# Side-chain replacements in a nanobody against ApaG

The starting design is a 120-residue nanobody that sits mainly against the β-strands of ApaG from *Vibrio atlanticus*. All structures and binding outcomes here are model predictions, and experiments might show otherwise.

Target sequence: MDISTPCIKCQVHSKYIEEQSEPSKNRYVFAYIITIKNLSKTTVQLMSRSWLITDSNGKQLTIEGDGVVGQQPVIEANDEYTYTSGTVIETPVGVMQGHYVMTDHKGIDFITEVDPFRLAIPNILN

Starting nanobody: EVQLVESGGGLVQPGRSLTLSCAASGFTVSDYVMGWYRQAPGKQRELVAAIKGSTKAYIDSVRGRFTISRDNAKNSIYLQMNSLRPEDTALYYCARGRGGMDFPLDVDYWGQGTQVTVSS

Folding the sequences together gives this model.
Amino acid sequence: MDISTPCIKCQVHSKYIEEQSEPSKNRYVFAYIITIKNLSKTTVQLMSRSWLITDSNGKQLTIEGDGVVGQQPVIEANDEYTYTSGTVIETPVGVMQGHYVMTDHKGIDFITEVDPFRLAIPNILN
Amino acid sequence: EVQLVESGGGLVQPGRSLTLSCAASGFTVSDYVMGWYRQAPGKQRELVAAIKGSTKAYIDSVRGRFTISRDNAKNSIYLQMNSLRPEDTALYYCARGRGGMDFPLDVDYWGQGTQVTVSS
Repeated sequence: MDISTPCIKCQVHSKYIEEQSEPSKNRYVFAYIITIKNLSKTTVQLMSRSWLITDSNGKQLTIEGDGVVGQQPVIEANDEYTYTSGTVIETPVGVMQGHYVMTDHKGIDFITEVDPFRLAIPNILN
Repeated sequence: EVQLVESGGGLVQPGRSLTLSCAASGFTVSDYVMGWYRQAPGKQRELVAAIKGSTKAYIDSVRGRFTISRDNAKNSIYLQMNSLRPEDTALYYCARGRGGMDFPLDVDYWGQGTQVTVSS
């Protein structure tokens, strides 16, 4: 496997959206804000995403599709792209992880992993 | 008037395939998140697969065996079910959802369902 790929760093912040949630119906809504930083000297483009969402009961859902929020952003060298999206899980805590398929300036596909991040309501231990 | 009509269910042996169809009327399927749910006897209705645009989602137990698809010209969605197992036995429902594709769906309309029975 060729590991000579562009250097991309992802930062994620998640937030519980109380006003859209219904805990009595096991509906917990979260927003996540992802910043994709192109630390390479060349342009990249985000082509597709793949997510694995795991709730506290171990139920797993895989989501795949083109782009993010309706876009396939081109991210210039030393620049970044930030977007917000959301998801719903049936438990107050879960984990989300996955990857992007991206292309480099030569049109060659590569994978950028997104480290697992937690989806949790505030004050989970109270 | 929104309507969702499922078809294609039946009795099949394990390892065989079925294709479910859902014909929609009263709206354009490409404008919504569309999905398949299933309900086995005595169990809660659970998401199986969903589609909007190019985005598809699957529960783990069907990933790699089931494929959801959409035909805009026929205003329909489909569920190709391969390598069927007895635990896939359920009443399968077409669903229309509100909101975005990072889900579970917020369903506002259901079909009446089509029975799939996988008999060992």

Numbering is sequential along each chain, and residues belong to the nanobody unless assigned to the target. K56 and Y58 of CDR2 and framework D60 pair backbone to backbone with target E64, T62 and Q60. Nearby, S54 and T55 hydrogen-bond to the target, while A57 and framework R63 pack against it. CDR3 adds contacts through D102, P104 and D106. Each variant is built from and compared with the reference, the best design so far.

## S54H

In CDR2, S54 rests against target D66 and hydrogen-bonds to its backbone. Engineered into the reference, S54H is predicted to loosen binding greatly and is dropped. Histidine still bonds to target D66, but A57 loses its packing and D102 its bond to target Y32. Despite new contacts elsewhere, the ring may unsettle the fit.

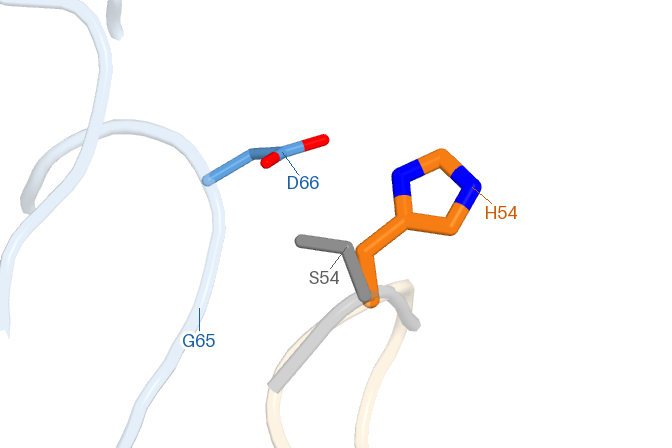
S54H beside target G65 and D66, with the old side chain gray, the new orange and target residues blue. Each close-up shows one of several predicted models, with close polar atoms joined by dashes; the description keeps to bonds found in a majority of the models.

## T55Y and F103W

T55 hydrogen-bonds to target R49, while F103 in CDR3 grazes target I63, T87 and V88. Predicted binding after T55Y and F103W is sharply reduced, and the reference stands. No reliable pose emerges; either larger ring might crowd the interface.

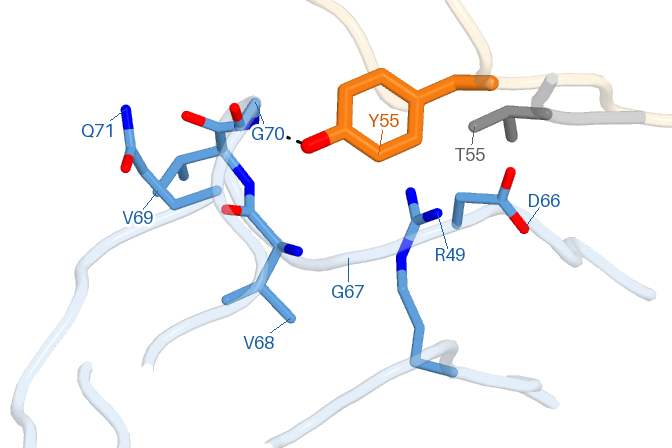
T55Y with target R49 and D66 through Q71.

## S54T and T55S

S54 and T55 contact target D66 and R49, respectively. Exchanging their side chains is predicted to enhance affinity, and this variant becomes the reference. Both hydrogen bonds survive, although S55 no longer packs against target R49 and CDR3 loses contacts. Serine may offer the hydroxyl with less crowding, but the pair does not isolate that effect.

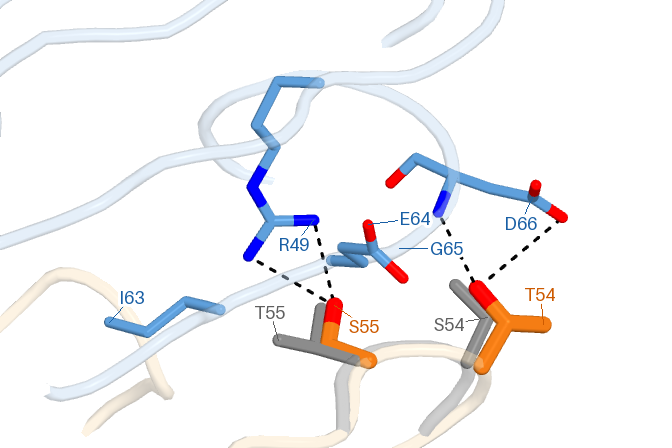
S54T and T55S with target R49 and I63 through D66.

## Y58K and D102T

Y58 pairs with the backbone of target T62, and D102 now forms a salt bridge with target R49. The Y58K, D102T variant is expected to bind far less avidly and is set aside. The pose shifts: K58 keeps the pairing, while T102 lies against target V88. Losing the salt bridge is a plausible cause, though lysine may contribute.

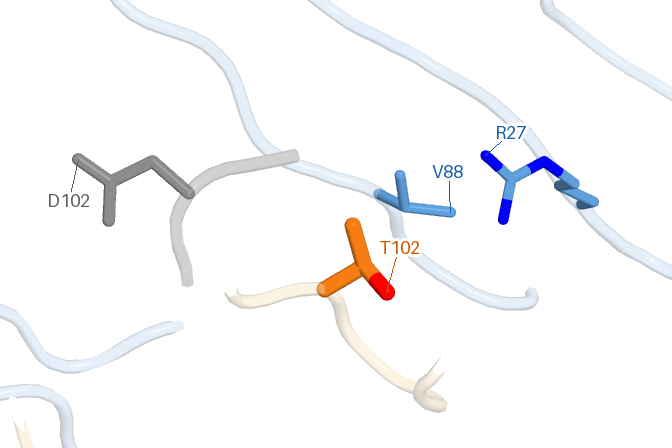
D102T near target R27 and V88, with the old binder overlaid on the new pose.

## T54S and P104M

T54 bonds to the backbone of target D66, and P104 in CDR3 only brushes target V88. In the model, T54S with P104M appears to have little effect on binding, so neither is kept. Serine preserves the bond, methionine reaches target V88 and E90, and D106 gains a salt bridge to target R27, without evident net benefit.

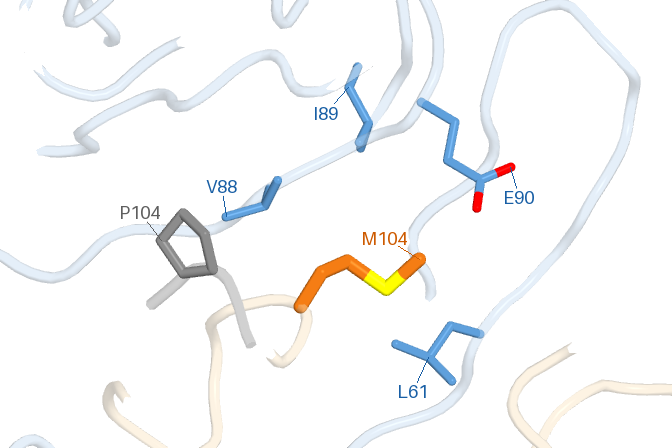
P104M near target L61, V88 and E90, with the old binder overlaid on the new pose.

## T54N and I59L

Within CDR2, T54 contacts target D66 and I59 skims target Q60 and L61. For the T54N, I59L variant, computed binding is about the same, and the reference stays. Asparagine adds a hydrogen bond to target D66, and leucine packs against target K59 and L61. Both seem merely tolerated.

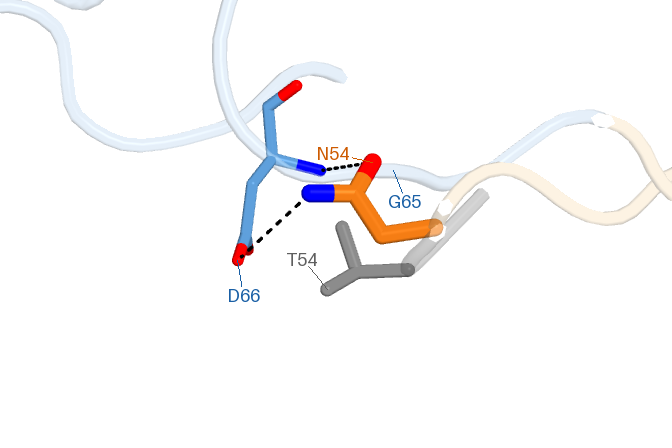
T54N beside target G65 and D66.

## S55Y and L105W

S55 hydrogen-bonds to target R49, and the backbone of CDR3 residue L105 to target R27. Introduced together, S55Y and L105W greatly loosen predicted binding and are discarded. The binder cannot be placed with confidence. This echoes the earlier tyrosine at 55, although tryptophan could also interfere.

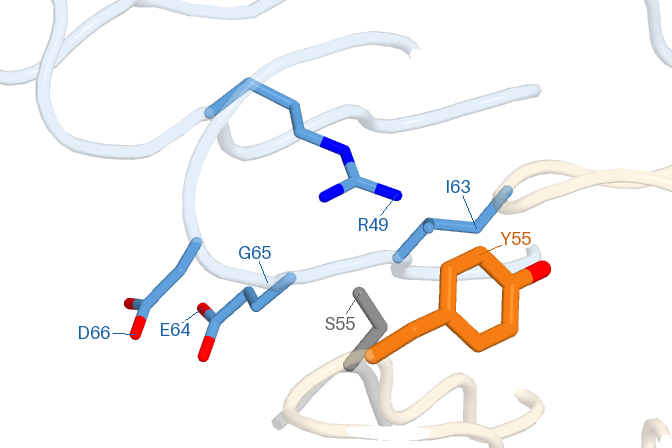
S55Y with target R49 and I63 through D66.

## A57F and L105D

A57 in CDR2 nestles against target L61 and I63, while the L105 backbone bonds to target R27. Modelled binding after A57F and L105D is much reduced, and neither is retained. The pose is uncertain. Phenylalanine may be too large beside the paired backbones, or the new charge may be poorly accommodated.

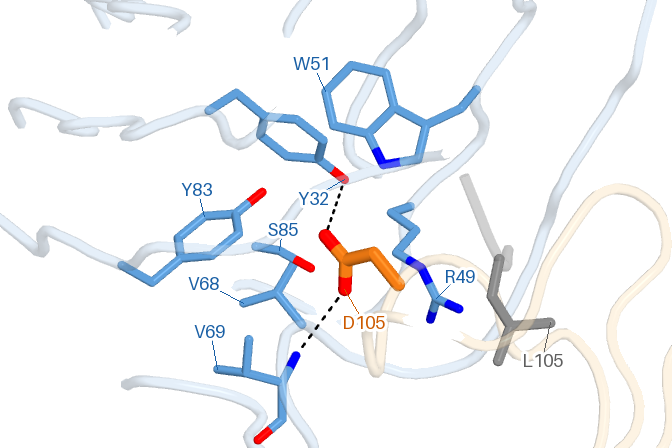
L105D near target Y32, R49 and W51, with the old binder overlaid on the new pose.

## G97L and F103L

In CDR3, G97 has no lasting target contact and F103 lightly touches target G86. Leucine at both positions is predicted to enhance affinity slightly, giving a new reference. L97 still lacks a steady partner and L103 still grazes target G86, so the contacts do not explain the gain.

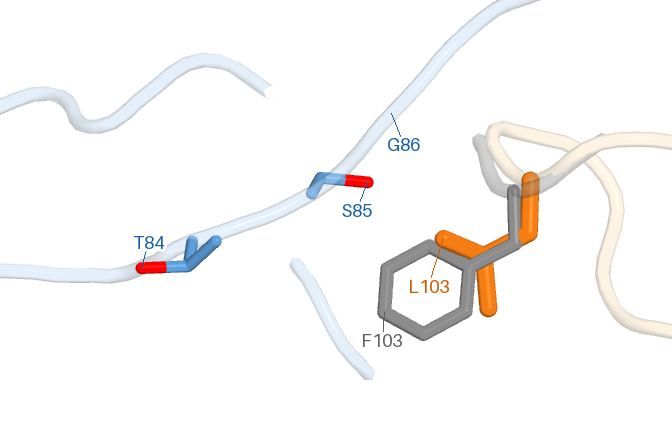
F103L beside target T84, S85 and G86.

## K56T and M101I

K56 pairs with the backbone of target E64, and M101 in CDR3 brushes target R49 and I63. The K56T, M101I variant is expected to bind more avidly and becomes the reference. Its contacts are unchanged. Both new residues are β-branched and might steady an extended backbone, but neither can be credited alone.

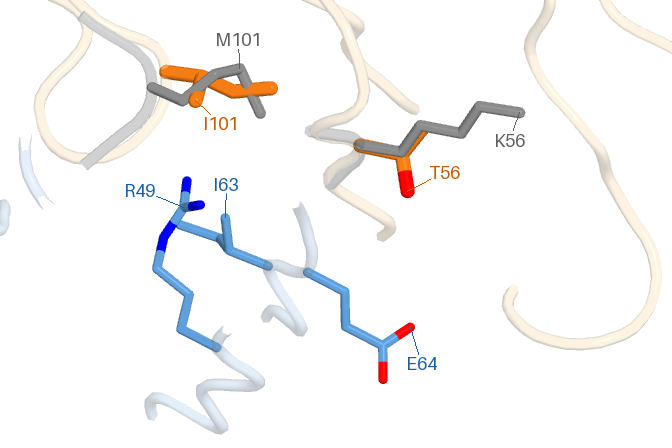
K56T and M101I with target R49, I63 and E64.

## T54R and S55R

T54 and S55 hydrogen-bond to target D66 and R49. Arginine at both positions appears to impair modelled binding severely, and the reference holds. No dependable pose is found. Long cationic side chains may overfill this site and repel target R49.

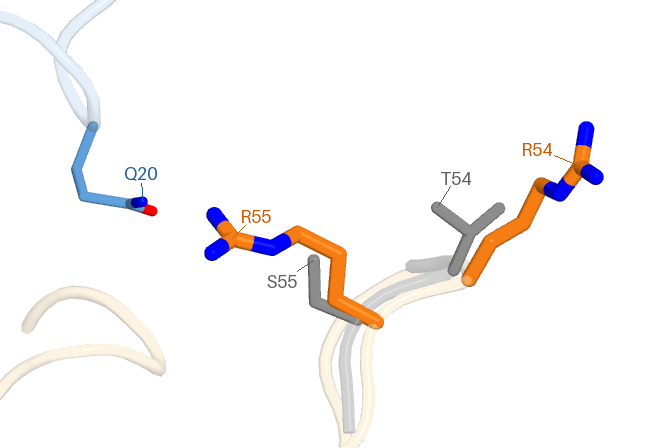
T54R and S55R with target Q20, the old binder overlaid on the new pose.

## T56N and D102W

T56 pairs with target E64, and D102 balances the charge of target R49. For the T56N, D102W variant, predicted binding is far worse, so both are dropped. N56 keeps the backbone pairing, but W102 only grazes target R49 and G86, and neighbouring CDR3 contacts rearrange. As with D102T, the missing salt bridge is a likely factor.

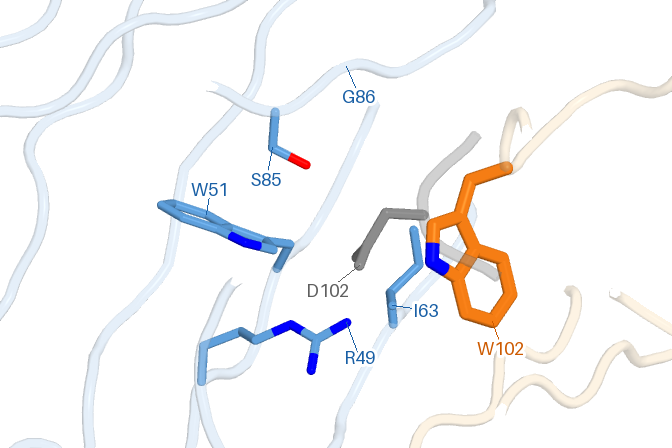
D102W among target R49, W51, I63, S85 and G86.

## P104M

P104, now resting against target V88, is replaced on its own. Engineered into the reference, P104M slightly tightens predicted binding and is carried forward. Methionine only skims target L61 and V88, but D106 gains a salt bridge to target R27 as L105 loses its backbone bond there. Removing proline may let the loop resettle, though the same bridge brought no gain alongside T54S earlier.

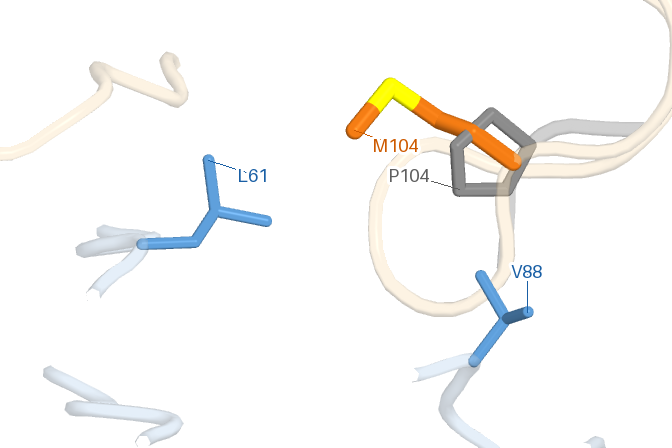
P104M beside target L61 and V88.

## T54S

T54 now hydrogen-bonds to both the backbone and side chain of target D66. Computed binding after T54S is essentially unchanged, and threonine stays. Serine makes the same contacts, suggesting that the methyl group is dispensable and that T55S drove the earlier paired gain.

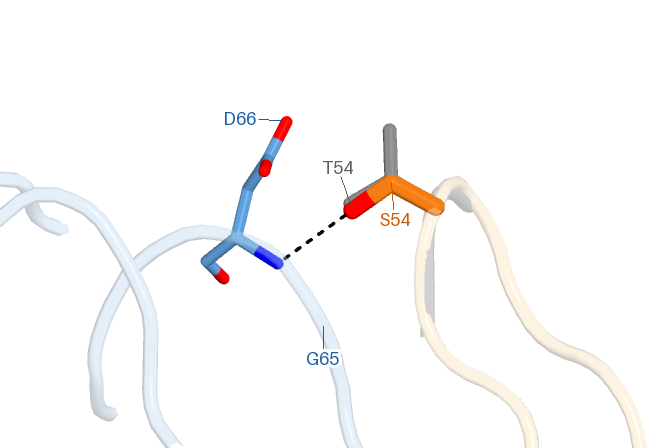
T54S beside target G65 and D66.

## L103F and D106E

In CDR3, L103 now lies across target V29, G86, T87 and V88, and D106 bridges to target R27. L103F with D106E is predicted to preserve affinity, leaving the reference in place. Phenylalanine covers only target G86 and T87, while glutamate keeps the salt bridge but approaches the like charge of target E22. Renewed packing of A57 against target L61 may offset these costs.

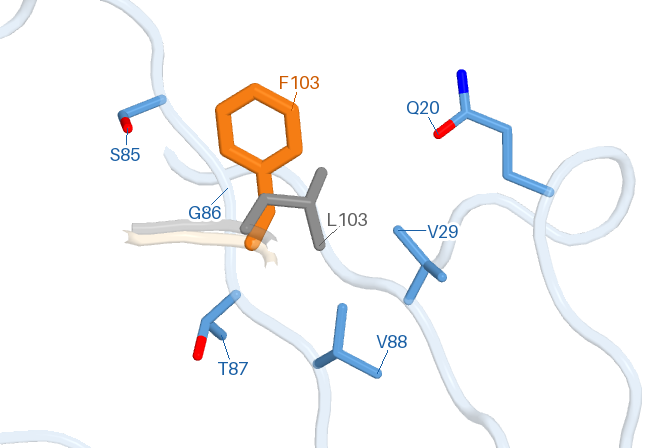
L103F with target Q20, V29 and S85 through V88.

## T56V and A57W

T56 pairs with target E64, and A57 sits against target I63. The T56V, A57W variant is expected to bind far less avidly and is not kept. Its placement is unresolved. Since valine resembles threonine in shape, the bulk of tryptophan is the likelier cause, consistent with the A57F variant.

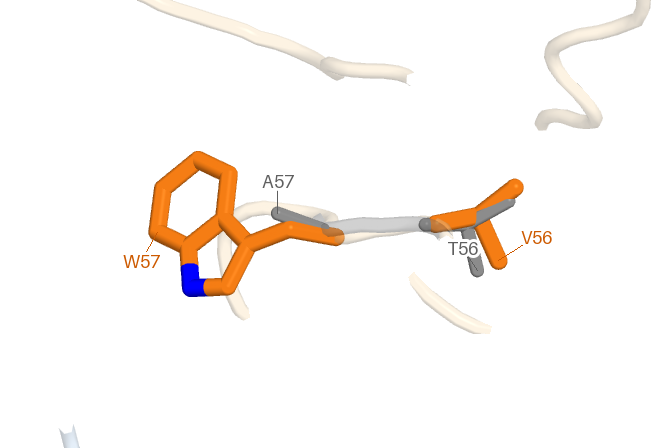
T56V and A57W, with the old binder overlaid on the new pose and no target residue near enough to draw.

## S55W and I101H

S55 hydrogen-bonds to target R49, and I101 lightly touches target R49 and I63. In the model, S55W with I101H appears to impair binding greatly, and the reference stands. Tryptophan packs against both target residues but forfeits the hydrogen bond, and histidine meets target V69 and G70. L103 loses most of its packing, suggesting that the new contacts displace CDR3.

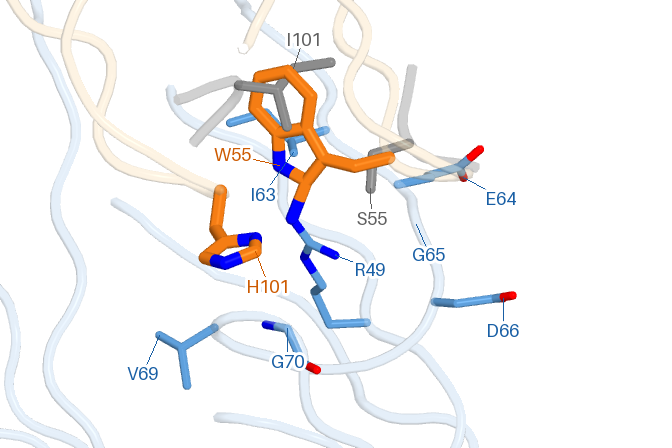
S55W and I101H with target R49, I63, V69 and G70.

## L103G and D106G

L103 covers the patch around target V29 and V88, and D106 forms its salt bridge with target R27. For the double glycine variant, predicted binding is worse, and neither replacement is kept. G103 pairs with the backbone of target G86, while G106 hardly reaches target R27. New backbone bonds apparently cannot make up for lost packing, lost charge pairing and a more flexible loop.

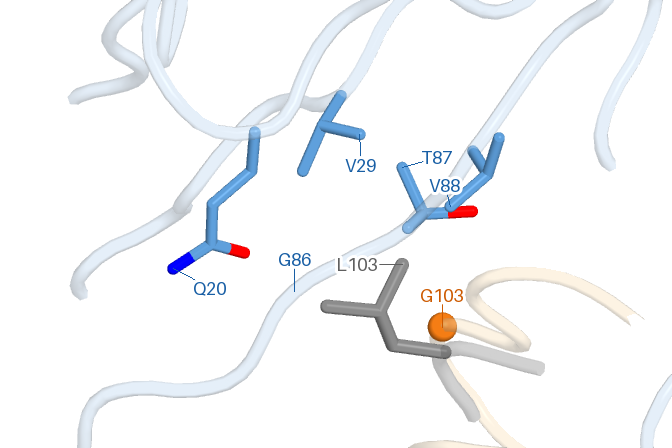
L103G with target Q20, V29 and G86 through V88.

## The final design and what the predictions favor

The best design carries S54T, T55S, K56T, G97L, M101I, F103L and P104M. It is predicted to bind far better than the starting design, with a confidently modelled interface.

Final nanobody: EVQLVESGGGLVQPGRSLTLSCAASGFTVSDYVMGWYRQAPGKQRELVAAIKGTSTAYIDSVRGRFTISRDNAKNSIYLQMNSLRPEDTALYYCARLRGGIDLMLDVDYWGQGTQVTVSS

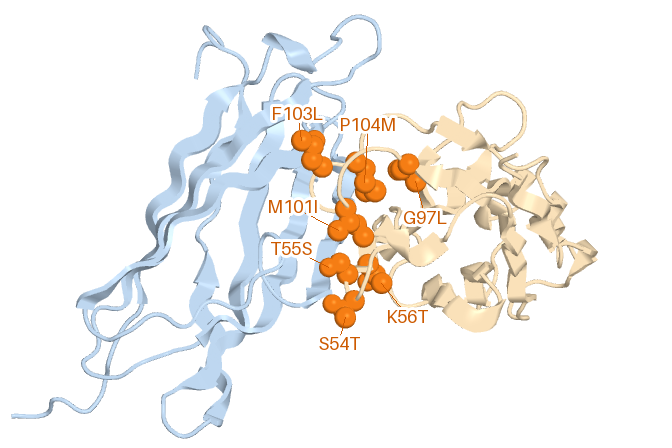
The final complex, with the target pale blue, the binder pale orange and changed side chains as orange spheres.

The predictions favor a binder whose positions 56, 58 and 60 pair with the backbone of target E64, T62 and Q60, with compact side chains alongside. Position 54 suits serine, threonine or asparagine against target D66, position 55 serine against target R49, and position 57 alanine against target I63. In CDR3, they favor aspartate at 102 facing target R49, an acidic residue at 106 facing target R27, and leucine or phenylalanine at 103 over target G86 and T87.

They argue against histidine at 54, aromatic residues at 55 or 57, paired arginines at 54 and 55, losing the charge at 102, and stripping 103 and 106 to glycine. Most of these cautions rest on double replacements, so the share of each position remains an inference.